Target, the Death-on-curing protein from Actinomycetes (possibly a single domain of it): MTEYLDRDDVLVAGAAGVGVEFRVADYGLLDAAVARPQATAFGVDAYPDLFTKAAALLQFLVRNHALVDGNKRTAWAAAWTFLYLNGVELDPDVDVDDAENFINSVVTEGDSQLSELAPELRAFSSE

Starting binder, a 112-residue nanobody (VHH): EVQLVESGGGLVQAGGSLRLSCVASGITISNNLLAWYRQPPGNERDWVATIDGKYTYYADSVKGRFTVSRDNAKNTLYLQMNSLEPEDTATYYCWDYDNDIWGQGTLVTVSS

Predicted starting complex, target first:
């Protein structure tokens, strides 16, 4: 069974990643981001794969600016907190530049990019 | 001119239902990320529901009671609100994420 983050989980992840400048600009956008991994279509889970769920959370946070600053860092932290909660660990030797390039590659909203983002996000996991 | 216009708000007793509409003009909303937000009197704007293609997701407080949908032929976003509670009293806004455009809002008042 998938374990999902709530608002507080994302705030904790974001505060840890962003630090003293962490400020929420729009709690409504934050709550929408938090709920996105649980999206359904006709009663069926829209994102059945854990990495697609994580990518959906990450994409929304990158693109929709729920925070005053640190949206990209929070998106990364929240996605990996979600994955960690579900038994997937980030590679401890992850290259920061590769992670940054991945985050900067998030350029669209909606489902069209998720099929690309999910496997890319998986590539950062421990094997 | 590009705009979103909400309608369908009003006064309803607790337990009742309303359907809100958001008609888009000057843009096509068929492929856009669209959302409903609400602003209770004297409070900040809260997210209610989002539609992304055929996928929908909801705030916990409205899940199971509210349904968001879209009619592409009418270029209209809907929010069906059932089992309304006094806590649902707010001005309801639609938002097009892709174009960063808000409607003017429609007031819903739920009396006990």
């Amino acid at each position: 069974m998938t374990e999902y983050l709530d608002r507080d989980d994302v705030l904790v992840a974001g505060a840890a990643g962003v630090g003293v400048e962490f400020r929420v600009a729009d709690y409504g956008l934050l709550d929408a981001a938090v709920a996105r991994p649980q999206a359904t279509a006709f009663g069926v889970d829209a994102y059945p794969d854990l990495f697609t769920k994580a990518a959906a959370l990450l994409q929304f946070l990158v693109r929709n600016h729920a925070l005053v600053d640190g949206n990209k860092r929070t998106a990364w932290a929240a996605a990996w907190t979600f994955l960690y909660l579900n038994g997937v660990e980030l590679d401890p030797d992850v290259d920061v530049d590769d992670a940054e390039n991945f985050i900067n590659s998030v350029v669209t909203e909606g489902d069209s990019q998720l099929s690309e983002l999910a496997p890319e996000l998986r590539a950062f996991s421990s094997e | 001119e590009v705009q979103l216009v909400e309608s369908g708000g009003g006064l309803v007793q607790a337990g009742g239902s309303l359907r809100l509409s958001c008609v888009a003009s000057g843009i096509t909303i068929s492929n856009n990320l669209l959302a409903w937000y609400r602003q209770p009197p004297g409070n900040e704007r809260d997210w209610v529901a989002t539609i992304d293609g055929k996928y929908t997701y909801y705030a916990d407080s409205v899940k199971g009671r509210f349904t968001v949908s879209r009619d592409n032929a009418k270029n209209t976003l809907y929010l069906q609100m059932n089992s309304l509670e006094p806590e649902d009293t707010a001005t309801y806004y639609c938002w097009d994420y892709d174009n960063d455009i808000w409607g003017q809002g429609t007031l819903v008042t739920v009396s006990s």

The site of interest on the target combines helices and loops. The helices contribute Gly28, Leu29, Asp31, Ala32, Ala35, Arg36, Phe60 and Asn64, while the loops contribute Asp26, Ala39, Thr40, Ala41, Ala46 and Tyr47. Numbering runs sequentially along each chain and follows no antibody scheme. All structures and binding effects here are computed, and none is measured experimentally. Each trial modifies the incumbent, meaning the best design so far, and is compared with it. The starting nanobody is the first incumbent, and it has no reliably modelled position on the target.

Trial 1 makes the replacement T50L in CDR2, and predicted binding is reduced. Leucine exchanges a small hydroxyl-bearing side chain for a larger hydrocarbon. Neither version docks convincingly, so no particular contact can be blamed, and Thr50 stays.

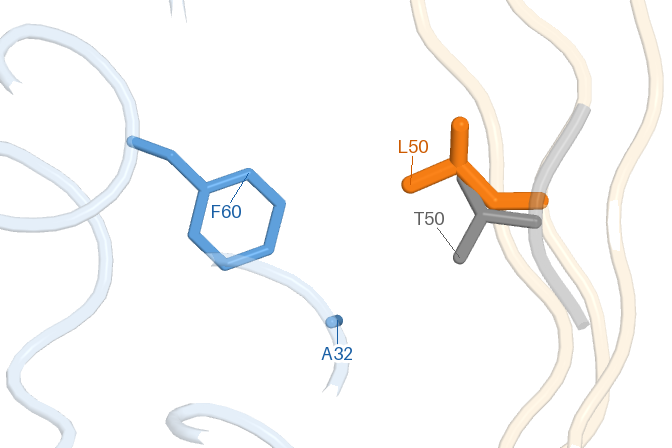
T50L near the target's Ala32 and Phe60, with the old side chain gray, the new one orange and target residues blue. The close-ups each come from a single predicted structure, whose polar contacts are dashed; only those that persist from model to model count as bonds in the text.

Trial 2 tests D52Q, also in CDR2, which is predicted to impair binding. Glutamine removes the negative charge and lengthens the side chain while remaining polar. The placement is uncertain before and after, leaving the loss unexplained.

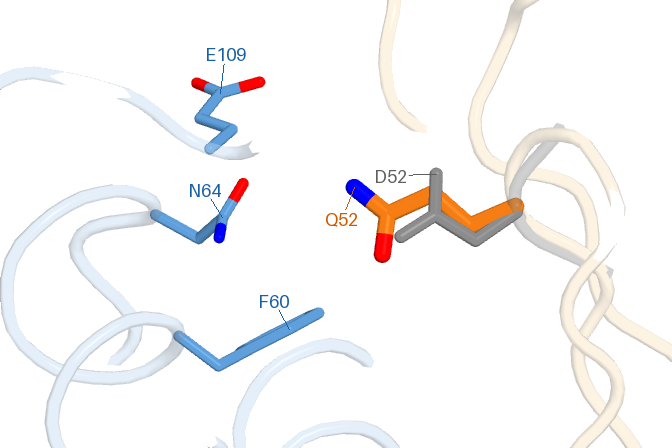
D52Q with the target's Phe60, Asn64 and Glu109, the old binder superposed on the new pose.

In trial 3, D98G in CDR3 lowers predicted affinity. Glycine removes the acidic side chain and gives the backbone more freedom, but the nanobody still finds no dependable position.

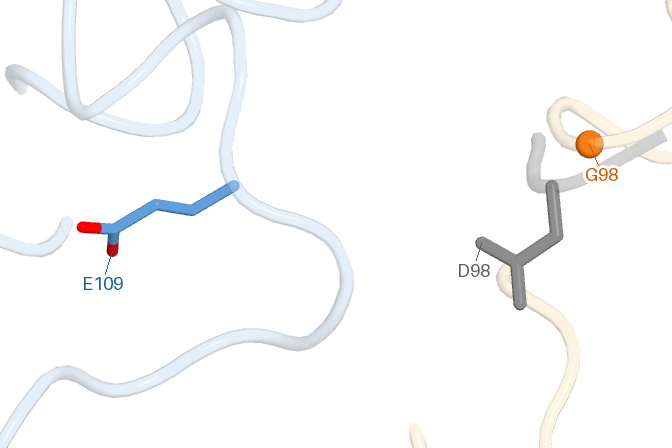
D98G beside the target's Glu109.

Trial 4 introduces Y57N in CDR2 and is predicted to diminish binding. A broad aromatic ring gives way to a short amide with much less surface to bury, although the models are too uncertain to tie the result to lost packing.

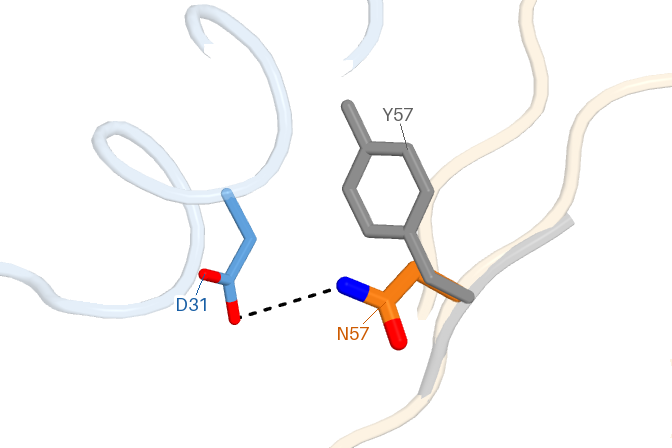
Y57N with the target's Asp31, the old binder overlaid on the new pose.

With D98L in CDR3, trial 5, predicted binding is reduced. Leucine resembles aspartate in shape but is nonpolar. As with glycine, taking away this charge does not settle the starting nanobody onto the target.

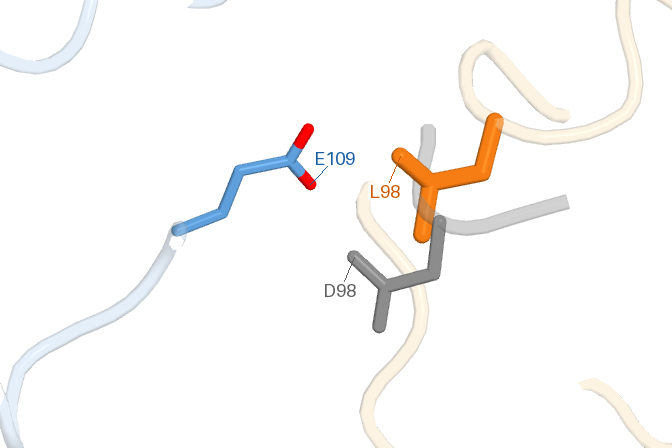
D98L beside the target's Glu109.

Trial 6 tries D52Y in CDR2, and predicted affinity is lower. Like glutamine, tyrosine gives up the negative charge, this time for a bulky ring. There are no trustworthy contacts to show whether charge or size is responsible.

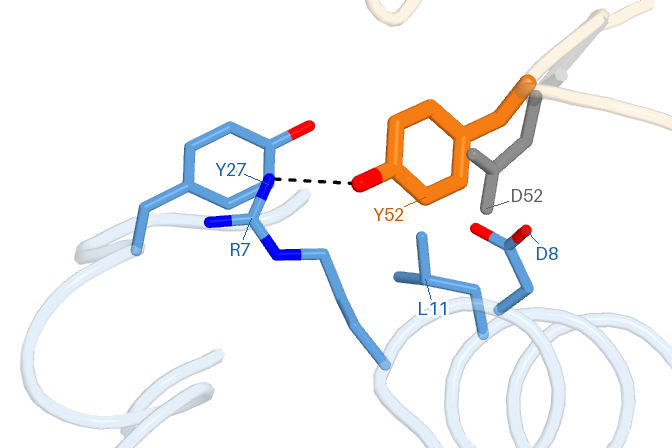
D52Y with the target's Arg7, Asp8, Leu11 and Tyr27, the old binder superposed on the new pose.

Trial 7 makes the CDR2 replacement Y55N, which is predicted to impair binding. It trades a ring for a small polar group, and the complex remains too poorly defined to reveal why that matters.

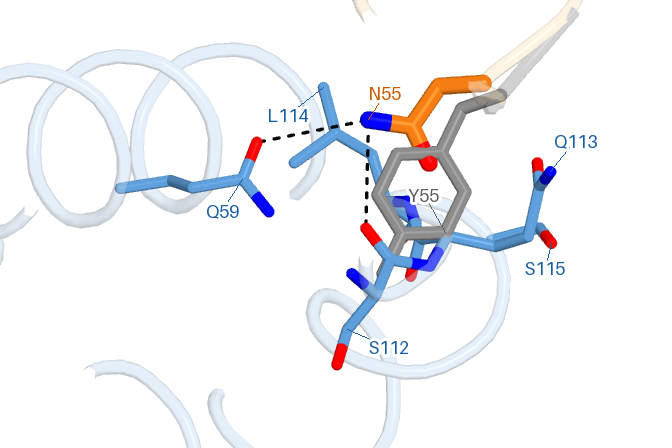
Y55N with the target's Gln59 and Ser112 through Ser115, the old binder overlaid on the new pose.

In trial 8, T56R in CDR2 is predicted to diminish binding. Arginine brings a long, flexible, positively charged side chain, but no reliable pairing with the target emerges.

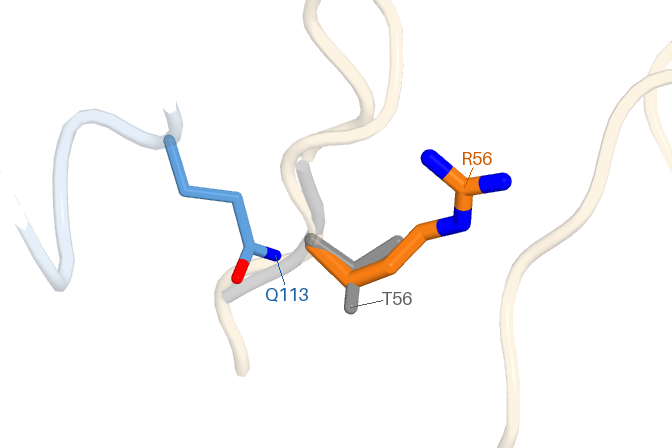
T56R with the target's Gln113, the old binder superposed on the new pose.

Trial 9 places T56L at the same position, and predicted binding is essentially unchanged. Leucine appears better tolerated than arginine, though docking is still unresolved. The incumbent keeps Thr56.

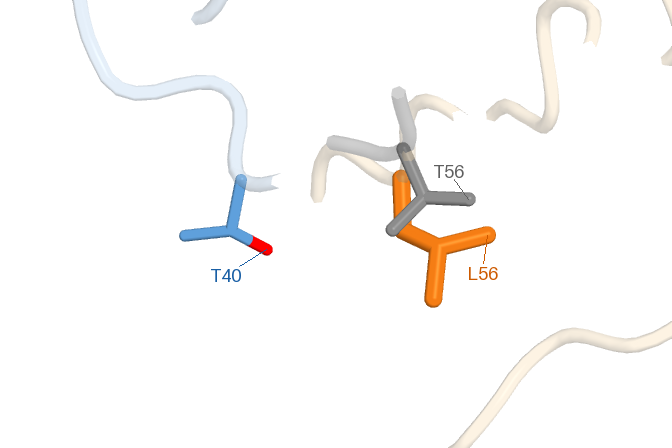
T56L beside the target's Thr40.

Trial 10 combines Y57V in CDR2 with D98N in CDR3, and predicted affinity is lower. Valine shrinks the aromatic side chain, while asparagine neutralizes the acid with little change in shape. The effects cannot be separated, and no credible pose appears. The starting sequence remains the incumbent.

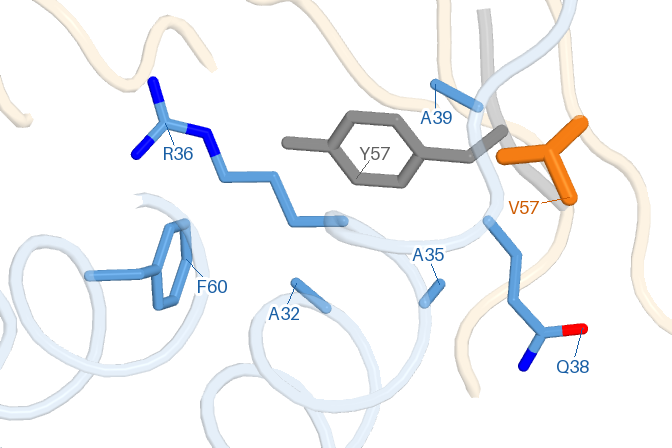
Y57V with the target's Ala32, Ala35, Arg36, Gln38, Ala39 and Phe60.

Trial 11 makes the replacement L33M in CDR1, and predicted binding is greatly improved. With Leu33 the nanobody has no settled position, whereas with Met33 it docks and the new side chain rests against the target's Phe60. Both residues are hydrophobic, but methionine is unbranched, more flexible and longer in reach, and its sulfur interacts well with aromatic rings. A plausible inference is that it fits against Phe60 in a way that branched leucine cannot. The Met33 design becomes the incumbent.

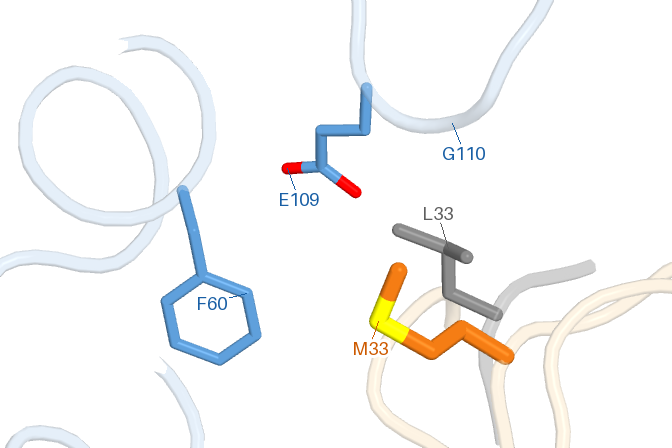
L33M with the target's Phe60, Glu109 and Gly110.

Trial 12 tests Y97Q in CDR3, which is predicted to boost binding. The binder's Tyr97 lies against the target's Leu29, Phe60 and Asn64. Gln97 gives up that packing and forms a hydrogen bond to Asn64. Two amides make natural partners, since each can donate and accept, and in this background the polar contact seems to be worth more than the ring. Gln97 is carried forward with Met33.

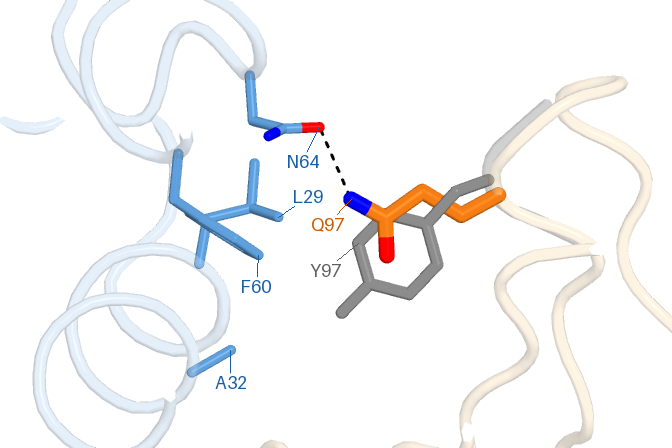
Y97Q with the target's Leu29, Ala32, Phe60 and Asn64.

In trial 13, D52L in CDR2 leaves predicted affinity far lower. The binder's Asp52 forms a salt bridge with the target's Arg36, although it also sits near the like charge of the target's Asp111. Leucine would remove both the attraction and the repulsion, and with it the nanobody no longer holds a defined position. The salt bridge probably matters much more than the nearby repulsion. That reading agrees with the losses for neutral glutamine and tyrosine here, though those come from uncertain models. Asp52 stays.

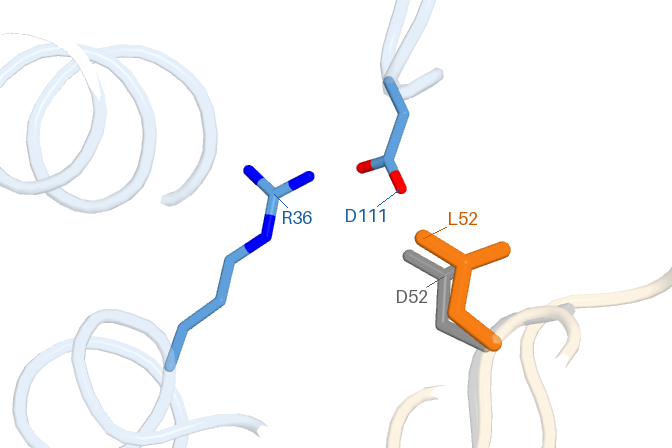
D52L with the target's Arg36 and Asp111, the variant superposed on the earlier design's pose.

Trial 14 introduces D98T in CDR3, and predicted binding is improved. The binder's Asp98 lies close to the target's Glu109, putting negative charges together, while Thr98 makes no persistent contact with the target. The gain therefore looks like relief from repulsion. Glycine and leucine also remove this charge and fare poorly, as does the pair containing asparagine, but all are tested before the nanobody has a stable pose. Either the relief counts only once the binder is docked, or small, polar threonine suits the loop better. Thr98 joins Met33 and Gln97 in the incumbent.

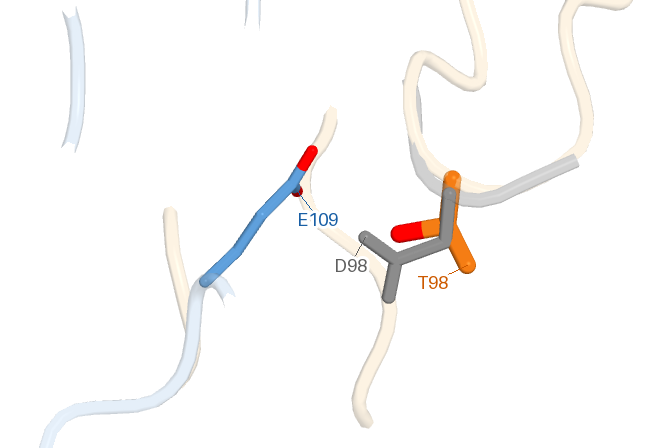
D98T beside the target's Glu109.

Trial 15 pairs D52E in CDR2 with Q97Y in CDR3, and the combination is predicted to boost binding. In the incumbent's current model, Asp52 sits near the target's Asp111 and no longer bridges to Arg36. Glu52, longer by a methylene, makes the salt bridge with Arg36 without the close approach to Asp111. The restored Tyr97 gives up the hydrogen bond to the target's Asn64 and settles against Leu29 and Phe60. Elsewhere, the binder's Tyr55 loses its contact with Asp111.

Because glutamine outperforms tyrosine in trial 12, it is tempting to credit Glu52. However, the background has changed and neither replacement is tested alone in it, so the gain belongs to the pair. The incumbent now carries Met33, Glu52, Tyr97 and Thr98.

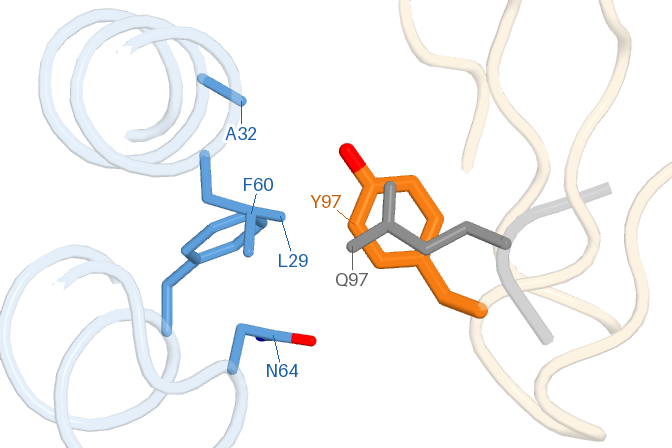
Q97Y with the target's Leu29, Ala32, Phe60 and Asn64.

With Y97D in CDR3, trial 16, predicted binding is reduced. Asp97 exchanges the ring's packing on the target's Leu29 and Phe60 for a salt bridge with Arg63 and a hydrogen bond to Asn64. Other contacts shift too: the binder's Met33 meets the target's Arg36, its Tyr37 meets Leu29, and its Arg45 forms a salt bridge with Asp26, while its Tyr55 leaves the target's Tyr47.

These gains look attractive, and the contacts alone do not explain the result. One possibility is that stripping water from a carboxylate beside Leu29 and Phe60 costs more than the new interactions repay, a penalty that neutral glutamine would largely escape. The incumbent retains Tyr97.

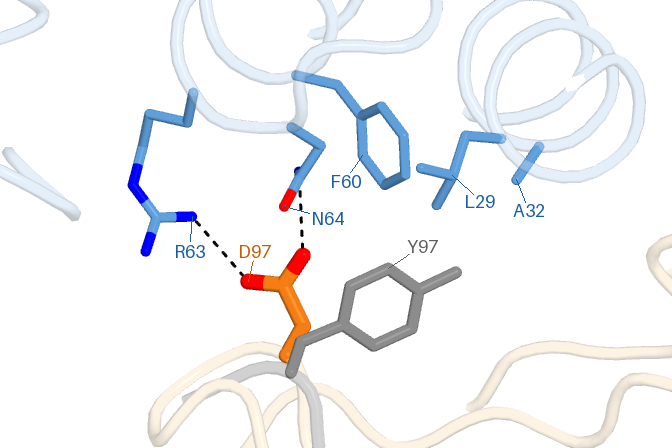
Y97D with the target's Leu29, Ala32, Phe60, Arg63 and Asn64.

Trial 17 makes the replacement Y55S in CDR2, and predicted binding is about the same. The binder's Tyr55 packs against the target's Ala41, Ala46 and Tyr47, whereas Ser55 only grazes these residues, along with Ala39 and Thr40. The binder's neighboring Lys54 shifts from the target's Ala41 to Phe42, which may compensate. The ring thus seems dispensable in this docked setting, although asparagine here lowers predicted affinity in the starting design. With no gain, Tyr55 stays.

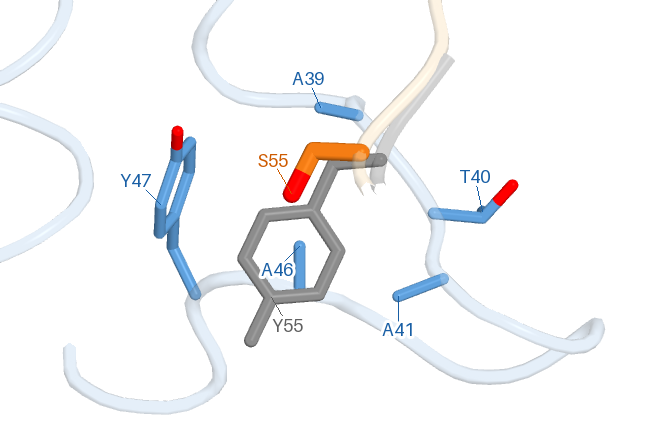
Y55S with the target's Ala39, Thr40, Ala41, Ala46 and Tyr47.

The best design overall is the one from trial 15. It differs from the start by L33M, D52E and D98T, with position 97 back at its original tyrosine. Its predicted binding is greatly improved over the start, and its interface is modelled with confidence.

Final binder: EVQLVESGGGLVQAGGSLRLSCVASGITISNNMLAWYRQPPGNERDWVATIEGKYTYYADSVKGRFTVSRDNAKNTLYLQMNSLEPEDTATYYCWDYTNDIWGQGTLVTVSS

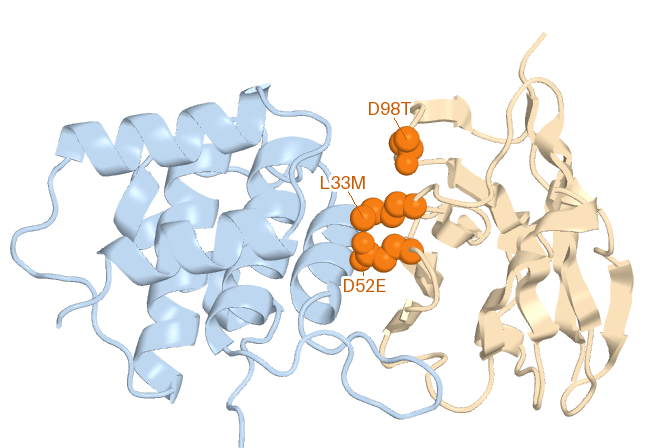
The whole final complex, with the target pale blue, the binder pale orange and the side chains that differ from the start as orange spheres.

The predictions favor a binder that covers the target's Leu29 and Phe60 with well-fitting nonpolar surface. Flexible methionine at binder position 33, against Phe60, is the best-supported choice. Tyr97 touches both target residues, and Trp95 adds packing on Leu29. Neutral glutamine is a reasonable alternative at 97, where it can hydrogen bond to the target's Asn64.

Along the target helix running from Gly28 to Arg36, small side chains leave room for the binder's aromatic rings. Framework Tyr37 lies on Gly28, framework Trp47 covers Gly28, Asp31, Ala32 and Ala35, and CDR2 Tyr57 spans Ala32, Ala35, Arg36 and Ala39. At the target's loops, binder Thr56 forms a backbone-to-backbone hydrogen bond with Thr40, Lys54 rests on Ala41, and Tyr55 adds packing that serine can forgo at little predicted cost. Apart from Tyr55, these supporting residues are not varied in a well-docked design, so their roles rest mainly on the modelled structure.

For charge, the predictions favor an acid at binder position 52 that reaches the target's Arg36 while staying clear of Asp111, as glutamate does in the final design. At 98, near the target's Glu109, they favor neutral threonine. They argue against a neutral residue at 52, against aspartate at 97 or 98, and against assuming that a new salt bridge will repay the packing it displaces.